# Nanobody swaps at a strand and loop site on heterocyst ferredoxin

A valine on a β-strand, with charged residues close by, marked the site studied on the target, the heterocyst ferredoxin of Nostoc sp. The binder was a 123-residue nanobody.

Target sequence: ASYQVRLINKKQDIDTTIEIDEETTILDGAEENGIELPFSCHSGSCSSCVGKVVEGEVDQSDQIFLDDEQMGKGFALLCVTYPRSNCTIKTHQEPYLA

Starting binder: EVQLLESGGGEVQPGGSLRLSCAASGFTFSSFVMSWYRQAPGKQREWVSTIFTDGDTVYAESVKGRFTISRDNAKNTLYLQMSSLRAEDTAVYYCATLLYDRDTGTIRAAYYWGQGTLVTVKP

Computed backbone of the complex, before any changes:
Amino acid sequence: ASYQVRLINKKQDIDTTIEIDEETTILDGAEENGIELPFSCHSGSCSSCVGKVVEGEVDQSDQIFLDDEQMGKGFALLCVTYPRSNCTIKTHQEPYLA
Amino acid sequence: EVQLLESGGGEVQPGGSLRLSCAASGFTFSSFVMSWYRQAPGKQREWVSTIFTDGDTVYAESVKGRFTISRDNAKNTLYLQMSSLRAEDTAVYYCATLLYDRDTGTIRAAYYWGQGTLVTVKP
């Protein structure tokens, strides 16, 4: 299945909805649609690609950087995050990671 | 266990106001993102608003400027102040929190939902 994923970030002037297949990461889906998002490792082991889940469901089972509190606050590593519903994601969230 | 209990729904005239509340227990309320969703009869559940732990808020375009989400961490309570209500706002409103499922080597973000409170805006 494919889902509509809305990517937002006011400072980066991003407010765009793209379709991403459930087996494609949000980072890869954005790249395929010409939207440049930050990344470094592509493996879920660093925080360069972090975003925040505003609404909807995602799967980031492969991530190994974020702790339980960070995930409870909504953070997701977009390089290993897959959509599981229509969702809205704030991008460029590394500066807010605590 | 996680429990979310919504209240404050009722009947209201167009242009009116209501304040919804959600009492939360079974998790550390102040550490988790909270959201409101709604479901009108015969429609899919739709997102209304989200409040993050740092106080940042996001609203669906259909409610921006009319609804205000807030939280009181001391009371473990989430609120939705609704104003300028319209007939299309009629729905069951659900409180939700984003939690994750860790076991079996998987980590998946999932929402836990309350029972809902009905808001009816009379035509």

Every structure and binding outcome here came from computation, not experiment. Numbering is sequential along each chain, and residues are the binder's unless marked as the target's.

Initially, W47, F52 and V58 gathered around that valine, target V54, while T50 hydrogen-bonded to its backbone. V33 and Y100 rested against target helix residues. Each candidate was built from, and compared with, the baseline, meaning the best design so far.

## 1. I107→N

The predicted effect of I107→N on binding was an improvement. In CDR3, isoleucine had only grazed target Q60 and M71, whereas asparagine settled against target S61 and M71. Y100 also gained a hydrogen bond to target Q60, so the benefit may have been partly indirect. This candidate became the baseline.

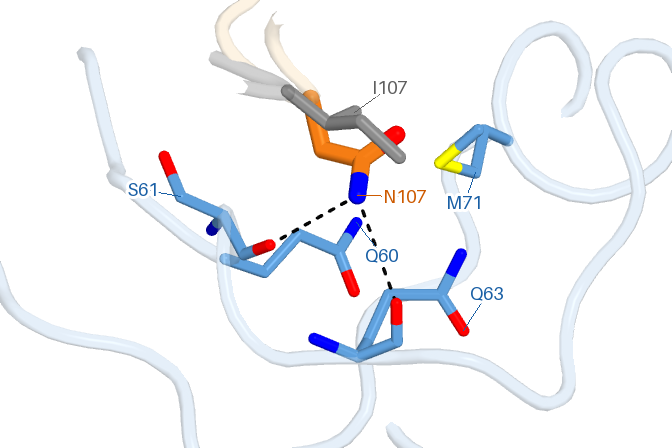
I107→N is shown with the old side chain gray, the new one orange, and target Q60, S61, Q63 and M71 blue. Dashes in these pictures mark polar contacts in a single prediction; the text follows the consensus of the predictions, so the two can differ.

## 2. T106→I

In the screen, T106→I was predicted to leave binding about unchanged. This CDR3 threonine had no consistent partner, and isoleucine merely brushed target S61, probably burying too little surface to matter. The swap was set aside.

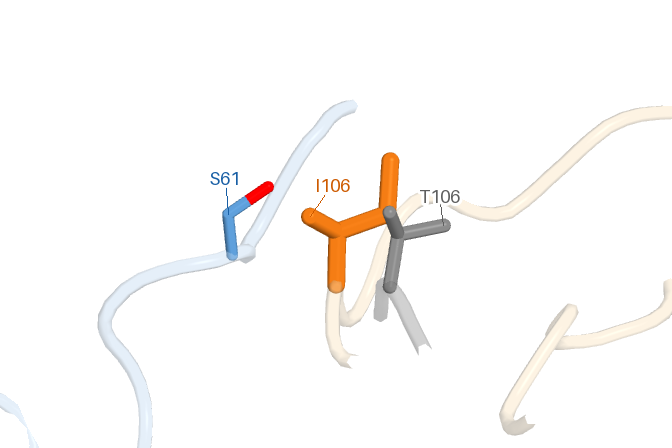
T106→I is shown beside target S61.

## 3. L98→N

Computationally, the binder carrying L98→N bound comparably to the baseline, which was retained. Neither side chain at this CDR3 position touched the target consistently. Elsewhere, a salt bridge formed between R45 and target E57 while one between D54 and target K52 disappeared, perhaps an even trade.

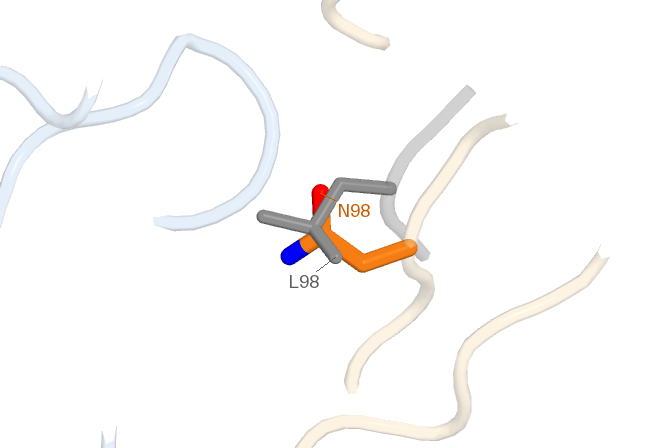
L98→N is shown with no target residue near enough to draw.

## 4. A109→I

With A109→I, the binder was expected to bind less tightly. The larger CDR3 side chain reached target M71, where alanine had made no lasting contact. However, hydrogen bonds from V33 to target G72 and from Y100 to target Q60 were lost, suggesting that the bulk disturbed this pose. The baseline stood.

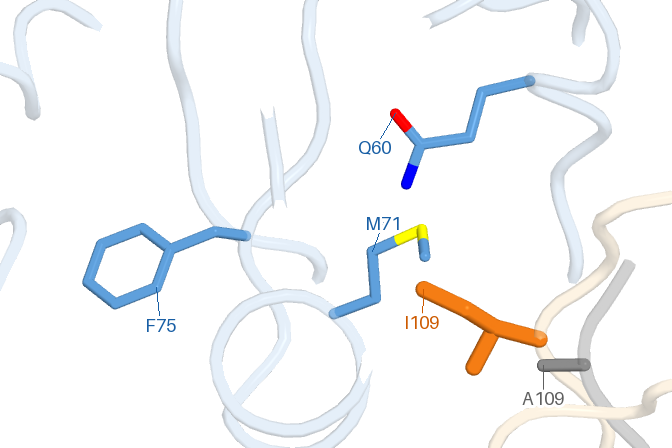
A109→I is shown near target Q60, M71 and F75.

## 5. F32→Y + V33→H + Y100→R + R108→K

For F32→Y + V33→H + Y100→R + R108→K, predicted binding deteriorated sharply, and the candidate was dropped. In the baseline, CDR1 residues F32 and V33 had engaged target G72, while in CDR3, Y100 had met target Q60 and M71, and R108 target D59. The new complex could not be modelled reliably, so contacts could not explain the loss or single out a swap.

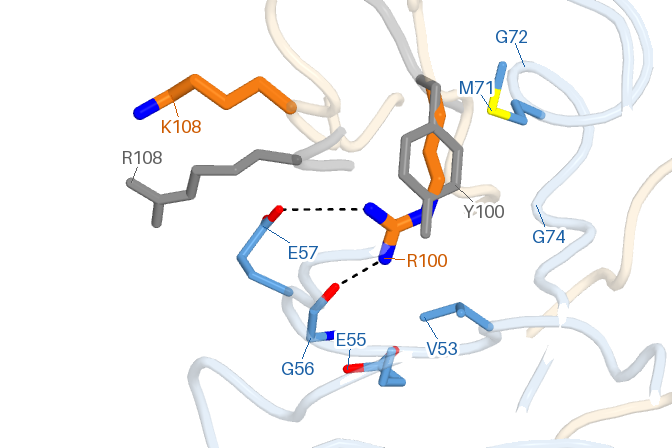
Y100→R and R108→K are shown near target V53, E57 and M71, with the old binder laid onto the new pose.

## 6. F32→R + T106→I + N107→L + A109→I

The candidate F32→R + T106→I + N107→L + A109→I was classified by computation as affinity-enhancing. The pose shifted, although R32 touched target G72 as phenylalanine had. Position 107 left target S61 and M71 for target V53 and V58, natural partners for leucine. Previously unengaged, position 106 now lay against target E57 and D59, and position 109 skimmed target G56.

Backbone hydrogen bonds joined L107 to target V58 and G105 to target Q60, suggesting strand-like pairing of CDR3 with the target loop. No single swap could be credited, and the isoleucine swaps had not helped individually. All four entered the baseline.

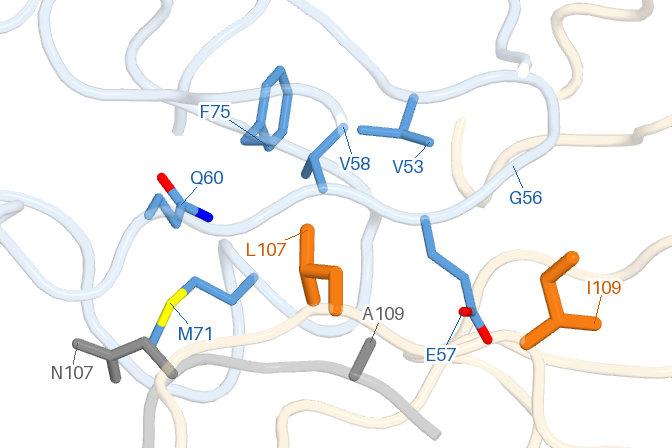
N107→L and A109→I are shown near target V53, G56, V58 and M71, with the old binder laid onto the new pose.

## 7. L107→G

The computed effect of L107→G on binding was roughly neutral. Leucine's contacts with target V53 and V58 vanished, but the pose moved and glycine formed a backbone hydrogen bond with target Q60. That rearrangement may have compensated for the missing side chain. Leucine stayed.

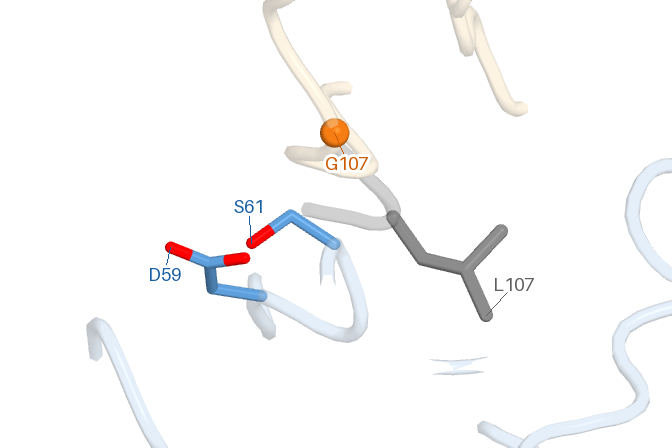
L107→G is shown near target D59 and S61, with the old binder laid onto the new pose.

## 8. S31→L

S31→L was predicted to make little difference to binding and was not kept. In CDR1, serine had lightly touched target E69, G72 and K73, while leucine leaned on target E69. A hydrophobic group probably gained little against that charged residue.

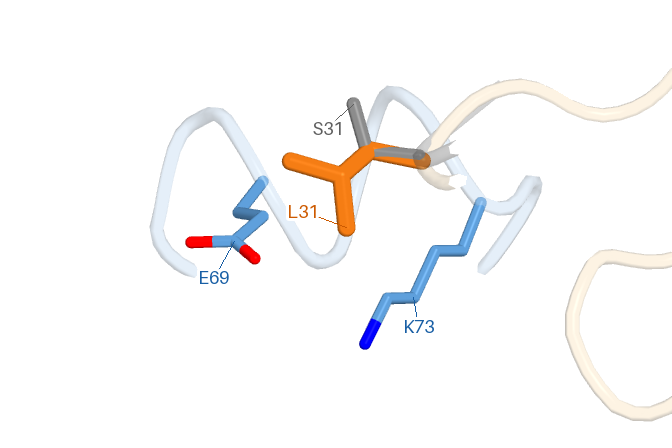
S31→L is shown beside target E69 and K73.

## 9. R108→K

As modelled, the binder carrying R108→K bound much like the baseline, so arginine remained. Lysine preserved this CDR3 contact with target E57 and added a salt bridge to it. The loss of the bridge between D54 and target K52 may have offset that gain.

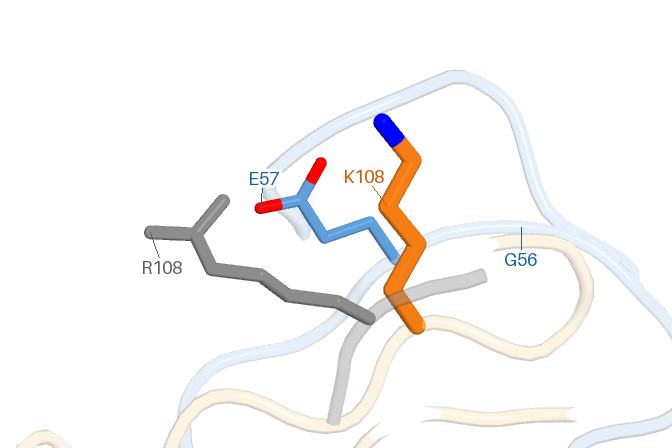
R108→K is shown beside target G56 and E57.

## 10. V58→Y + L107→G + R108→S + I109→A

With V58→Y + L107→G + R108→S + I109→A, weaker binding was expected. In CDR2, tyrosine kept valine's contacts with target I8 and V54 and hydrogen-bonded to target K90. The pose changed: A109 replaced position 107 opposite target V58, G107 paired with target Q60, and position 108 moved from target E57 to D59.

Meanwhile, F52 lost target V53, T53 lost target K73, and D56 lost its bridge to target K52. These CDR2 losses may have outweighed the new bonds, though no swap could be blamed alone. None was adopted.

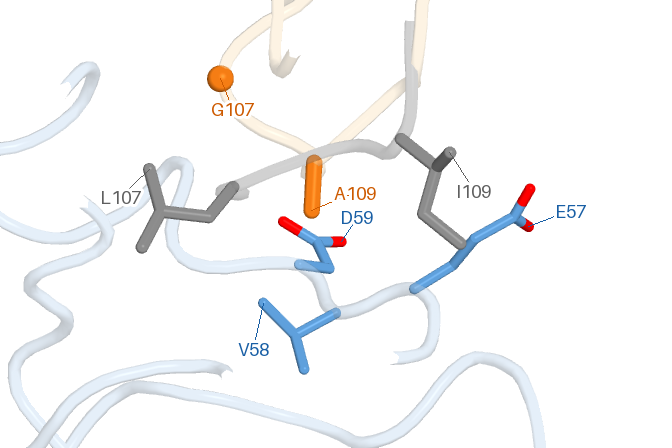
L107→G and I109→A are shown near target E57, V58 and D59, with the old binder laid onto the new pose.

## 11. R102→N

For R102→N, computed binding deteriorated. The CDR3 arginine had formed a salt bridge with target D68 on the helix, which the shorter, neutral asparagine scarcely reached. Losing that charge pair was the likely cost, and the baseline was retained.

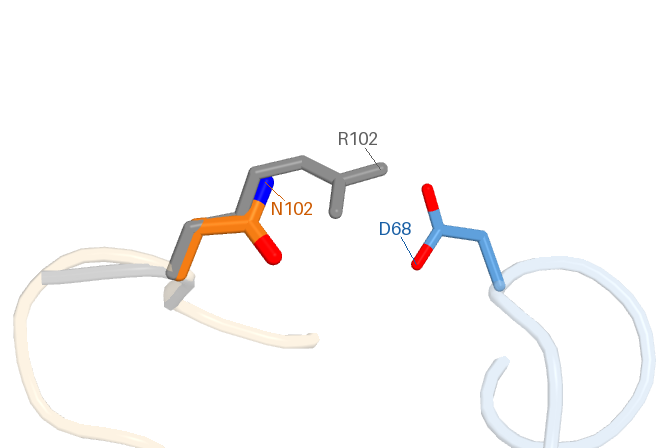
R102→N is shown beside target D68.

## 12. G105→R

The swap G105→R was predicted to be affinity-reducing and was discarded. Glycine's backbone bond to target Q60 gave way to glancing contacts with target Q60 and S61, and L107 lost its backbone bond to target V58. Glycine may have permitted a CDR3 shape or close approach that arginine could not.

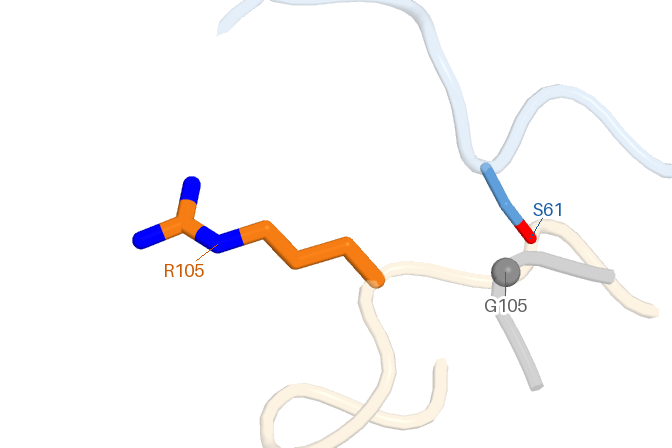
G105→R is shown beside target S61.

## 13. R102→H

The modelled effect of R102→H was a reduction in binding. Histidine, shorter and mostly uncharged at neutral pH, replaced the salt bridge to target D68 with a hydrogen bond. Together with the asparagine result, this suggested that charge or reach mattered here. Arginine was kept.

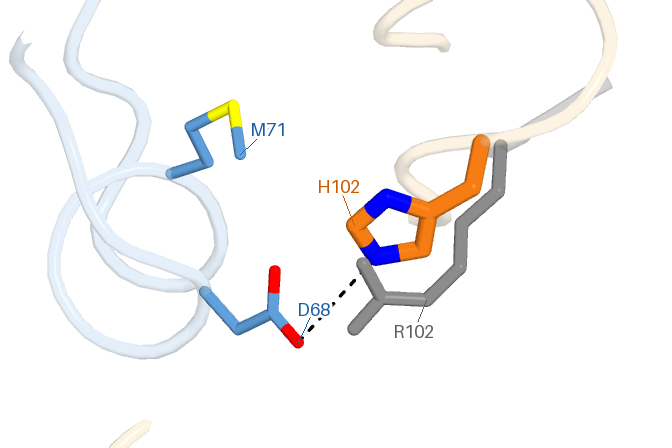
R102→H is shown near target D68 and M71.

## 14. V33→Q + R102→Y + T104→R + L107→R

In the screen, V33→Q + R102→Y + T104→R + L107→R was predicted to weaken binding greatly. T104 had only skirted target D59 and S61, but V33 had held target G72 and K73, R102 target D68, and L107 target V53 and V58. No trustworthy pose emerged, leaving the cause unresolved. The baseline stood.

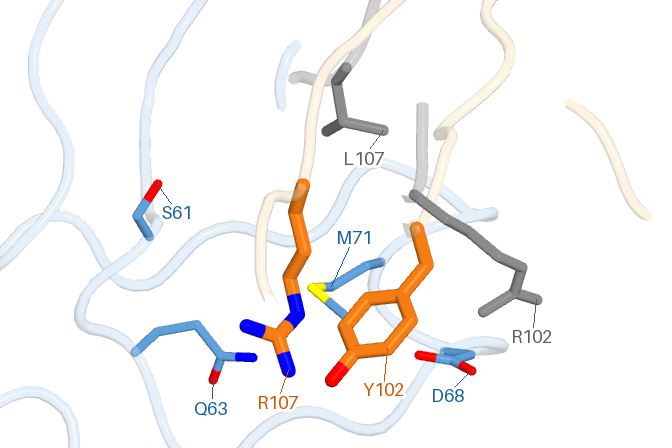
L107→R and R102→Y are shown near target S61, Q63, D68 and M71, with the old binder laid onto the new pose.

## 15. I106→W

Computationally, the binder carrying I106→W bound slightly more favorably than the baseline. Isoleucine had contacted target E57 and D59, whereas tryptophan lay against target D59 and R84, and G105 gained a backbone bond to target S61. Aromatic rings pair well with arginine, which may explain the small gain. The swap was kept.

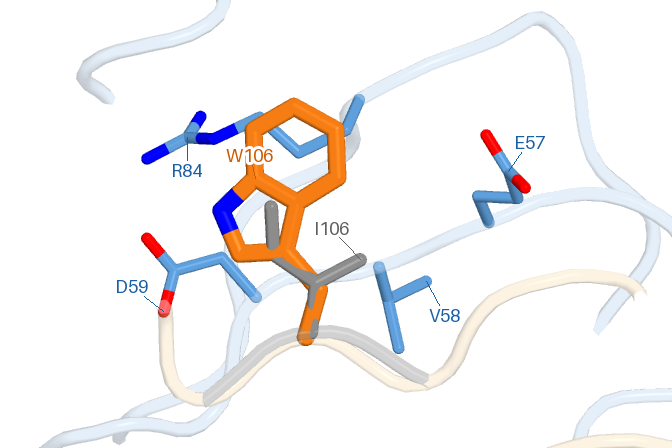
I106→W is shown near target E57, V58, D59 and R84.

## The resulting design

The best design overall carried F32→R + T106→W + I107→L + A109→I. Its interface was modelled confidently, and its predicted binding was far better than the starting binder's.

Final binder: EVQLLESGGGEVQPGGSLRLSCAASGFTFSSRVMSWYRQAPGKQREWVSTIFTDGDTVYAESVKGRFTISRDNAKNTLYLQMSSLRAEDTAVYYCATLLYDRDTGWLRIAYYWGQGTLVTVKP

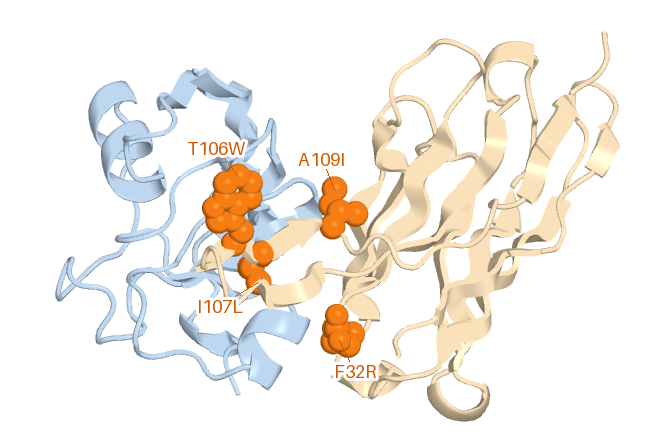
The whole final complex is shown with the target pale blue, the binder pale orange, and side chains that differ from the start as orange spheres.

## What this target wants from a binder

The predictions favored designs with aromatic and aliphatic side chains (W47, F52, V58) around target V54, T50 bonded to its backbone, and acidic D54 and D56 facing target K52 and K90. Support for these came from contacts, since none was swapped alone. At the target helix, V33 and Y100 supplied packing, and long, cationic arginine was preferred at 102, opposite target D68.

Along the target loop, the predictions favored backbone pairing, with glycine at 105 and, slightly, a large aromatic at 106. Position 107 accepted leucine or glycine, while isoleucine at 109 was unfavorable alone yet part of an improved combination. They argued against shorter, neutral residues at 102, arginine at 105, and replacing V33 together with several CDR3 contact residues.